Antibody Fv design against ribosomal protein uL29

The site on large ribosomal subunit protein uL29 from Candidatus Doudnabacteria posed a problem of mixed charge. An N-terminal loop and the helix after it carried glutamates, while another helix presented arginines around a tyrosine. A binder had to suit both regions and cover the nonpolar groups among them. Nothing was tested at the bench: all structures and effects on binding were computed.

Target sequence: MATEFYQSVELRTKTPEQLQRILSERQEKYRHLRFKVSSREVKNHRELRYMRREIARIQTTLNQKRAGAQPAADATK

Starting Fv: VH: EVQLVQSGAEVKKPGESLRISCKGSGYTSDDDYFTWVRQMPGKGLEWMGRIDPDDSETNYSPSFQGHVTISADKSISTAYLQWSSLKASDTAMYYCARSRLDRSYILDYWGQGTLVTVSS VL: DIQMTQSPSSLSASVGDRVTITCRASQSVDLRLNWYQQKPGKAPKLLIYAALALQSGVPSRFSGSGSGTDFTLTISSLQPEDFATYYCQQYYNPSSLTFGQGTKVEIK

Numbering is sequential along each chain. Binder residues are marked VH or VL, and unmarked residues belong to the target.

1. VH Y33F and VL A50H were applied to the starting design, where VH Tyr33 lay against Ala2 and VL Ala50 against Gln7 and Glu10. Predicted affinity was much lower. No reliable pose emerged, so the contacts could not explain the loss.

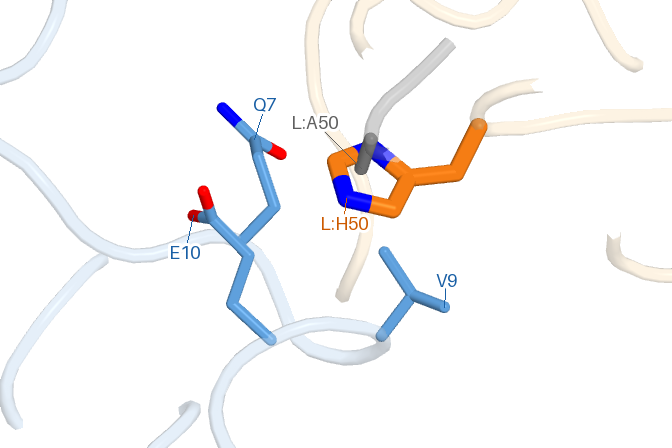
VL A50H near Gln7, Val9 and Glu10, with the old side chain gray, the new one orange and target residues blue. In every panel, a dashed line is a polar contact in that particular model; some don't hold up in repeat predictions, and the text doesn't count them.

2. VH E57Q and VL R32H replaced a glutamate hydrogen-bonded to the Met1 backbone and an arginine salt-bridged to Glu4 and Glu10. The pair was predicted to weaken binding. VH Gln57 only grazed Met1, and VL His32 hydrogen-bonded to Glu10. A shorter, mostly neutral histidine probably served the glutamates less well.

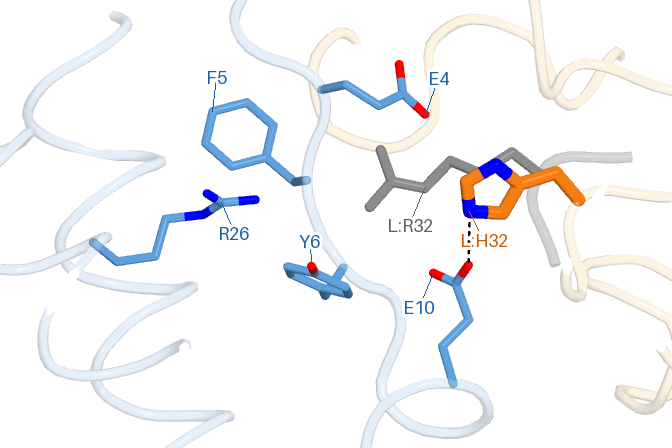
VL R32H with Glu4, Phe5, Tyr6, Glu10 and Arg26.

3. VH L101Y and VH S104P changed a leucine resting on Arg46 and Tyr50 and a serine without steady contact. They were expected to enhance affinity, and the variant became the current lead. In a shifted pose, VH Tyr101 also reached Phe5 and Glu47, VH Pro104 met Ala2, and VH Asp31 gained a salt bridge to Arg49. The broad ring may have tied the target's loop to its helix while proline stiffened CDR-H3.

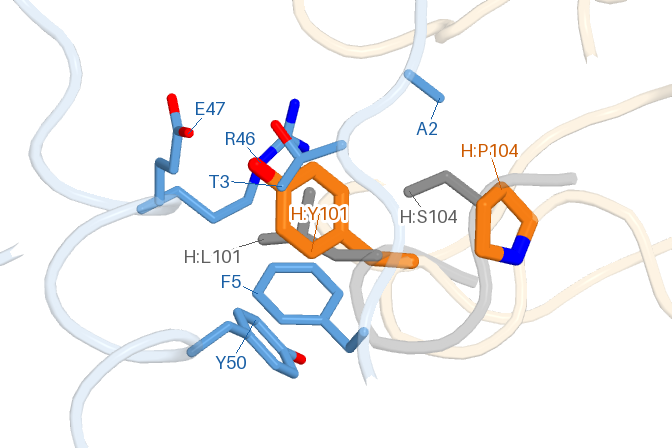
VH L101Y and S104P with Ala2, Thr3, Phe5, Arg46, Glu47 and Tyr50.

4. VH R103S and VL A53G shortened residues that touched Gln7 and Val9, respectively. Predicted affinity was higher, and both were carried forward. The new residues made little contact, but VH Asp102 now met Phe5, VH Ile106 regained Gln7 and VL Tyr49 reached Val9. Removing bulk may have let these neighbors settle closer.

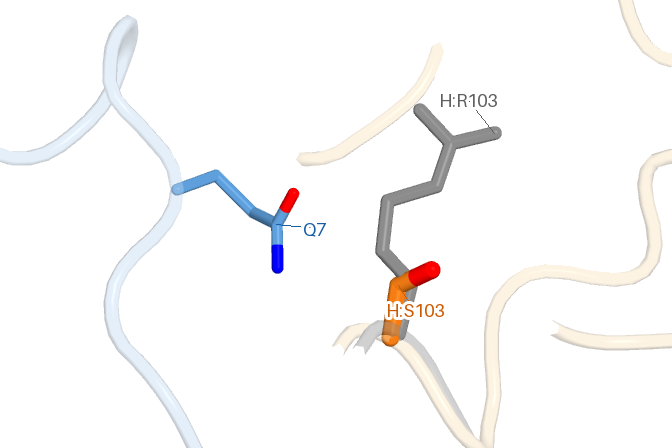
VH R103S beside Gln7.

5. VH D31N was combined with VH P104D. The aspartate had salt-bridged Arg46 and Arg49 and hydrogen-bonded to Tyr50, while the proline had covered Ala2. The model predicted far weaker binding. The pose moved, VH Asn31 held no steady contact, and VH Asp104 made a backbone hydrogen bond to Glu4 but put like charges together. Lost attraction and new repulsion probably both contributed.

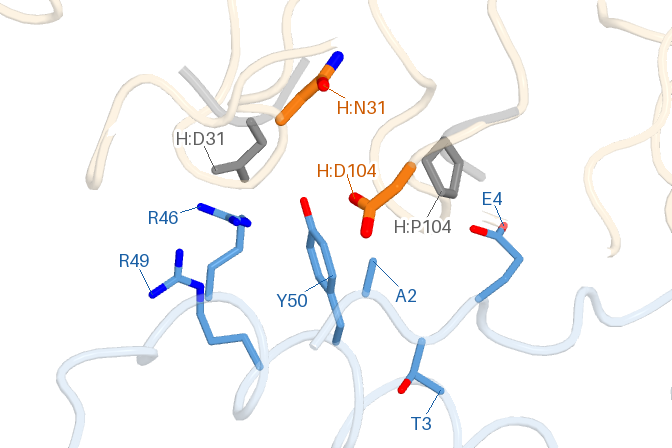
VH D31N and P104D with Ala2, Thr3, Glu4, Arg46, Arg49 and Tyr50.

6. VH Y101I and VH Y105K replaced the tyrosine spanning Phe5, Arg46, Glu47 and Tyr50 and another lying against Glu4. These substitutions were expected to reduce affinity sharply. In an altered pose, VH Ile101 touched only Arg53, and VH Asp31 lost Tyr50. VH Lys105 formed a salt bridge with Glu4, which apparently could not offset the lost packing.

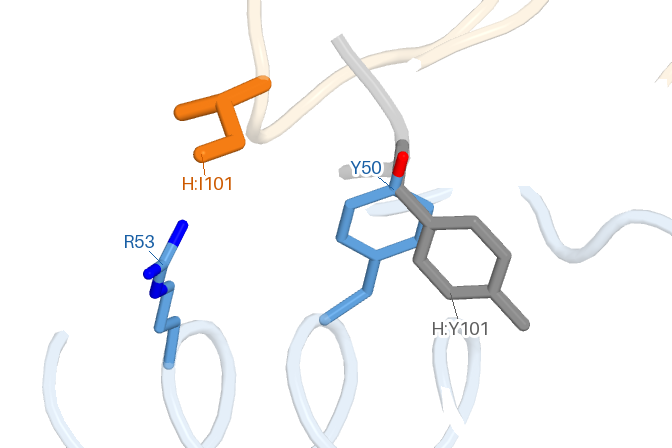
VH Y101I with Tyr50 and Arg53, the old binder laid onto the new pose.

7. The next trial paired VH D102V with VL L52F. The aspartate had contacted Phe5, Gln7 and Tyr50 and salt-bridged Arg57, and the leucine had touched Val9. Predicted affinity was much lower. VH Val102 kept Tyr50 and its backbone hydrogen bond to Gln7 but lost Phe5 and Arg57, while VL Phe52 extended to Thr13. Removing the charge beside Arg57 was a plausible cause.

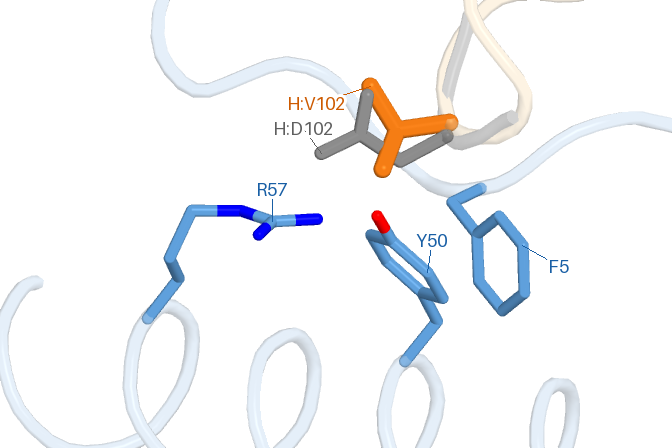
VH D102V with Phe5, Tyr50 and Arg57.

8. VL R32N and VL G53F replaced the arginine paired with Glu4 and Glu10 and a glycine that scarcely reached Val9. Together they were predicted to weaken binding greatly. VL Asn32 had no steady partner, VL Phe53 lay against Val9 and Glu10, and VH Asp102 lost its hydrogen bond to Gln7. The missing charge, the added bulk or both could have been responsible.

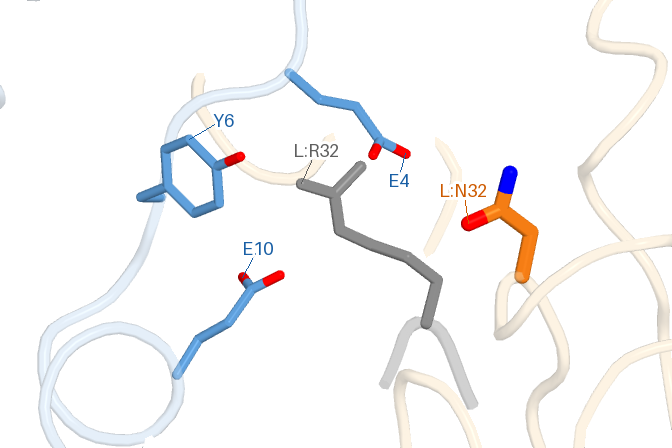
VL R32N with Glu4, Tyr6 and Glu10.

9. VH D54H and VL A50V altered an aspartate at the fringe of Arg46 and an alanine against Glu10. Predicted affinity was about the same, so the current lead stayed. VH His54 remained peripheral. VL Val50 picked up Gln7 and Val9 as VH Ile106 and VL Leu52 lost them, suggesting an even trade.

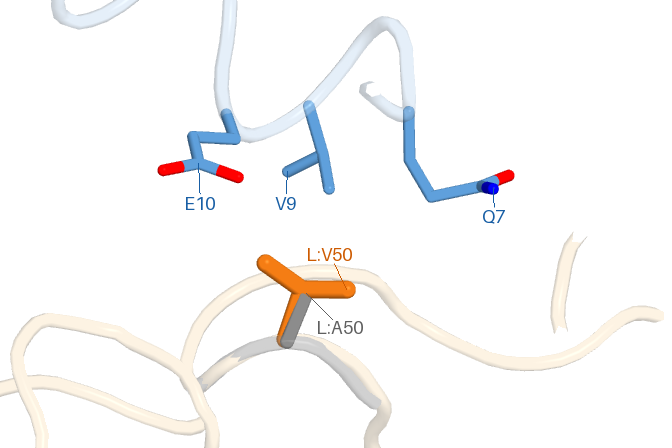
VL A50V with Gln7, Val9 and Glu10.

10. VH E57F and VH Y105F put phenylalanines in place of residues that hydrogen-bonded to the Met1 backbone and rested on Glu4, respectively. Little change in affinity was expected, and neither was kept. VH Phe57 lay against Met1, and VH Phe105 against Ala2 and Glu4. Nonpolar contact may have compensated for the lost hydrogen bond.

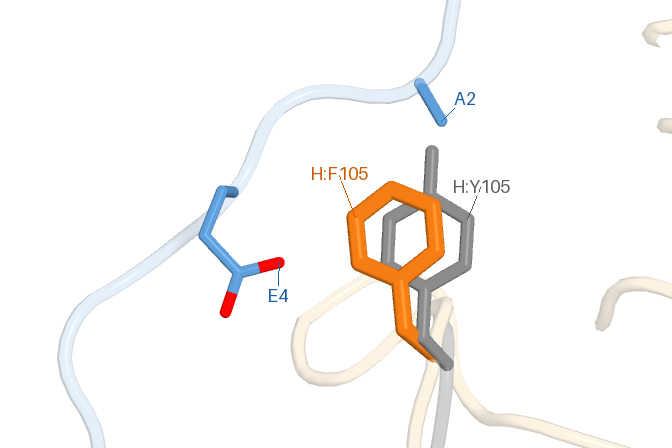
VH Y105F with Ala2 and Glu4.

11. VH N59W and VL A50Q enlarged an asparagine that brushed Met1 and the alanine against Glu10. Predicted binding was essentially unchanged, and the current lead stood. VH Trp59 covered Met1 and Ala2, while VL Gln50 took over Gln7 and Val9 from neighboring residues. Gains and losses again seemed to cancel.

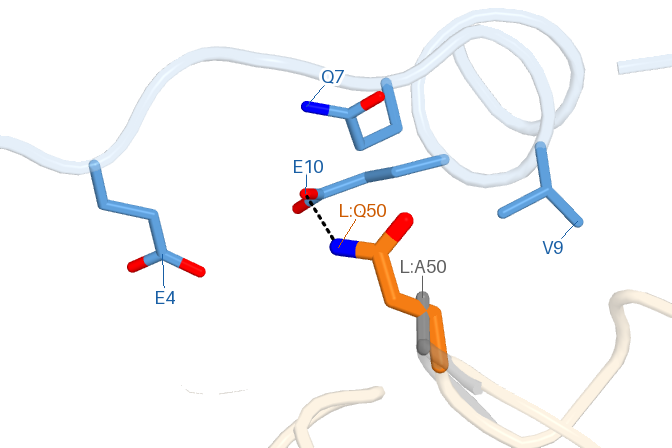
VL A50Q with Glu4, Gln7, Val9 and Glu10.

12. VH D31N returned with VL R32Y, replacing the partners of Arg46 and Arg49 on one side and Glu4 and Glu10 on the other. Predicted affinity was lower. The pose shifted, VH Asn31 merely rested on Arg46, and VL Tyr32 touched Ala2 and hydrogen-bonded to Glu10. Neutral contacts were probably poor replacements for salt bridges.

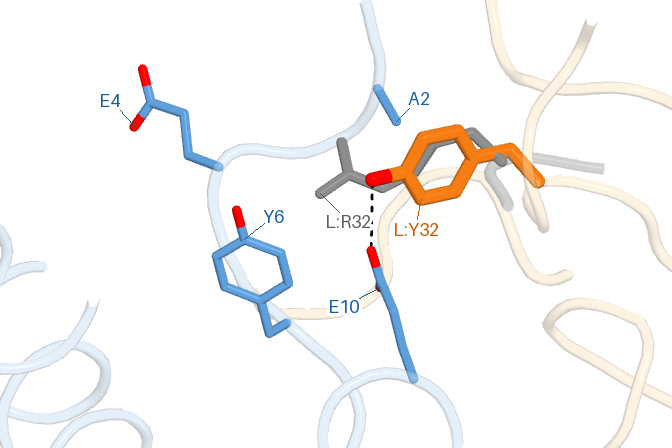
VL R32Y with Ala2, Glu4, Tyr6 and Glu10.

13. VH Y101N and VL R32Y removed the ring between Phe5 and Tyr50 and the arginine serving Glu4 and Glu10. The combination was expected to reduce affinity severely. It gave no dependable pose. Since VL Tyr32 had allowed one in trial 12, suspicion fell on the small, polar VH Asn101.

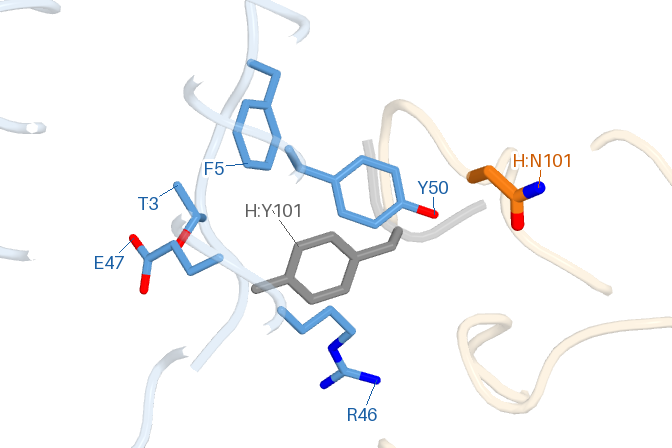
VH Y101N with Thr3, Phe5, Arg46, Glu47 and Tyr50, the variant laid onto the earlier design's pose.

14. VH Y33M and VL Y91R replaced tyrosines touching Ala2 and Glu4, respectively. The model predicted similar affinity, and the variant was set aside. VH Met33 made no steady contact, while VL Arg91 formed a salt bridge with Glu4. That bridge may have added little because VL Arg32 already paired with this glutamate.

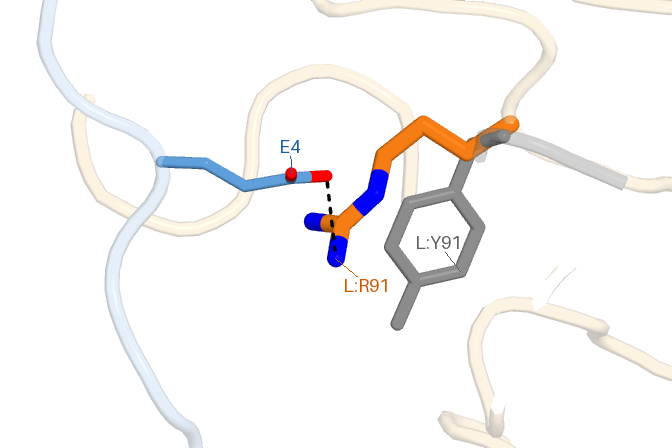
VL Y91R beside Glu4.

15. VH Y101L restored the original leucine in place of the ring spanning Phe5, Arg46, Glu47 and Tyr50, while VH D102E lengthened the partner of Arg57. This was predicted to weaken binding. VH Glu102 salt-bridged Arg53 as well as Arg57, but neither new residue touched Phe5, and VH Asp31 lost Arg49 and Tyr50. These losses probably outweighed the extra charge pairing.

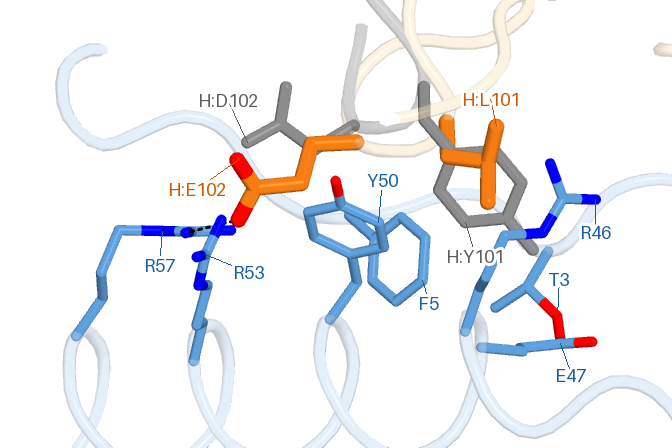
VH D102E and Y101L with Thr3, Phe5, Arg46, Glu47, Tyr50, Arg53 and Arg57.

16. VH D52F and VH Y105S replaced an aspartate salt-bridged to Arg46 and the tyrosine against Glu4. Predicted affinity was higher, and the variant became the current lead. VH Phe52 lay against Arg46, and VH Ser105 hydrogen-bonded to Glu4 through both backbone and side chain, although VL Arg32 lost its salt bridge there. VH Asp102 gained a backbone-to-backbone hydrogen bond with Phe5, and VH Pro104 spread onto Thr3 and Glu4. The smaller serine may have let the loops draw together, though neither substitution was tested alone.

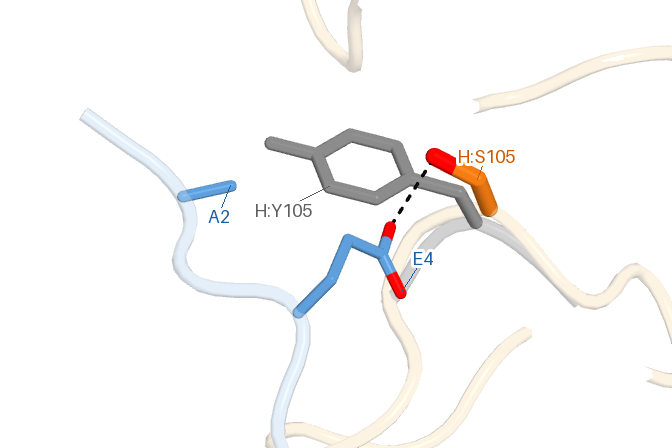
VH Y105S with Ala2 and Glu4.

The best design came from trial 16 and carried VH D52F, L101Y, R103S, S104P and Y105S with VL A53G. Its interface was modelled with confidence, and its predicted affinity was far higher than at the start.

Final Fv: VH: EVQLVQSGAEVKKPGESLRISCKGSGYTSDDDYFTWVRQMPGKGLEWMGRIFPDDSETNYSPSFQGHVTISADKSISTAYLQWSSLKASDTAMYYCARSRYDSPSILDYWGQGTLVTVSS VL: DIQMTQSPSSLSASVGDRVTITCRASQSVDLRLNWYQQKPGKAPKLLIYAALGLQSGVPSRFSGSGSGTDFTLTISSLQPEDFATYYCQQYYNPSSLTFGQGTKVEIK

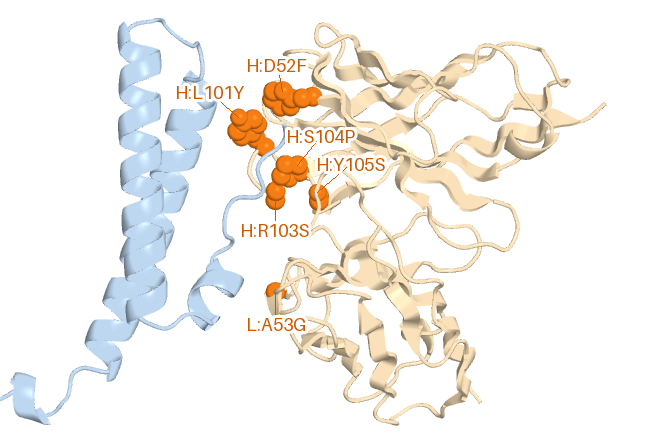
The final complex, with the target pale blue, the binder pale orange and side chains that differ from the start as orange spheres.

Because substitutions came in pairs, preferences at single positions remained inferences. The predictions favored a CDR-H3 that joined the target's N-terminal loop to its arginine-rich helix, with tyrosine at VH 101 across Phe5, Arg46 and Tyr50 and aspartate at VH 102 toward Arg57. Compact residues suited the rest: serine at VH 103, proline at VH 104 over Ala2 to Glu4, and a hydrogen-bonding serine at VH 105. They also favored aspartate at VH 31 for Arg46 and Arg49, arginine at VL 32 for Glu10, phenylalanine at VH 52 against Arg46, and glycine at VL 53 near Val9.

The changes to avoid, by these predictions, were neutralizing VH Asp31, VH Asp102 or VL Arg32, shrinking VH Tyr101, and placing an acid beside Glu4. Extra bulk near Met1 or Val9 and added positive charge at Glu4 brought no predicted gain.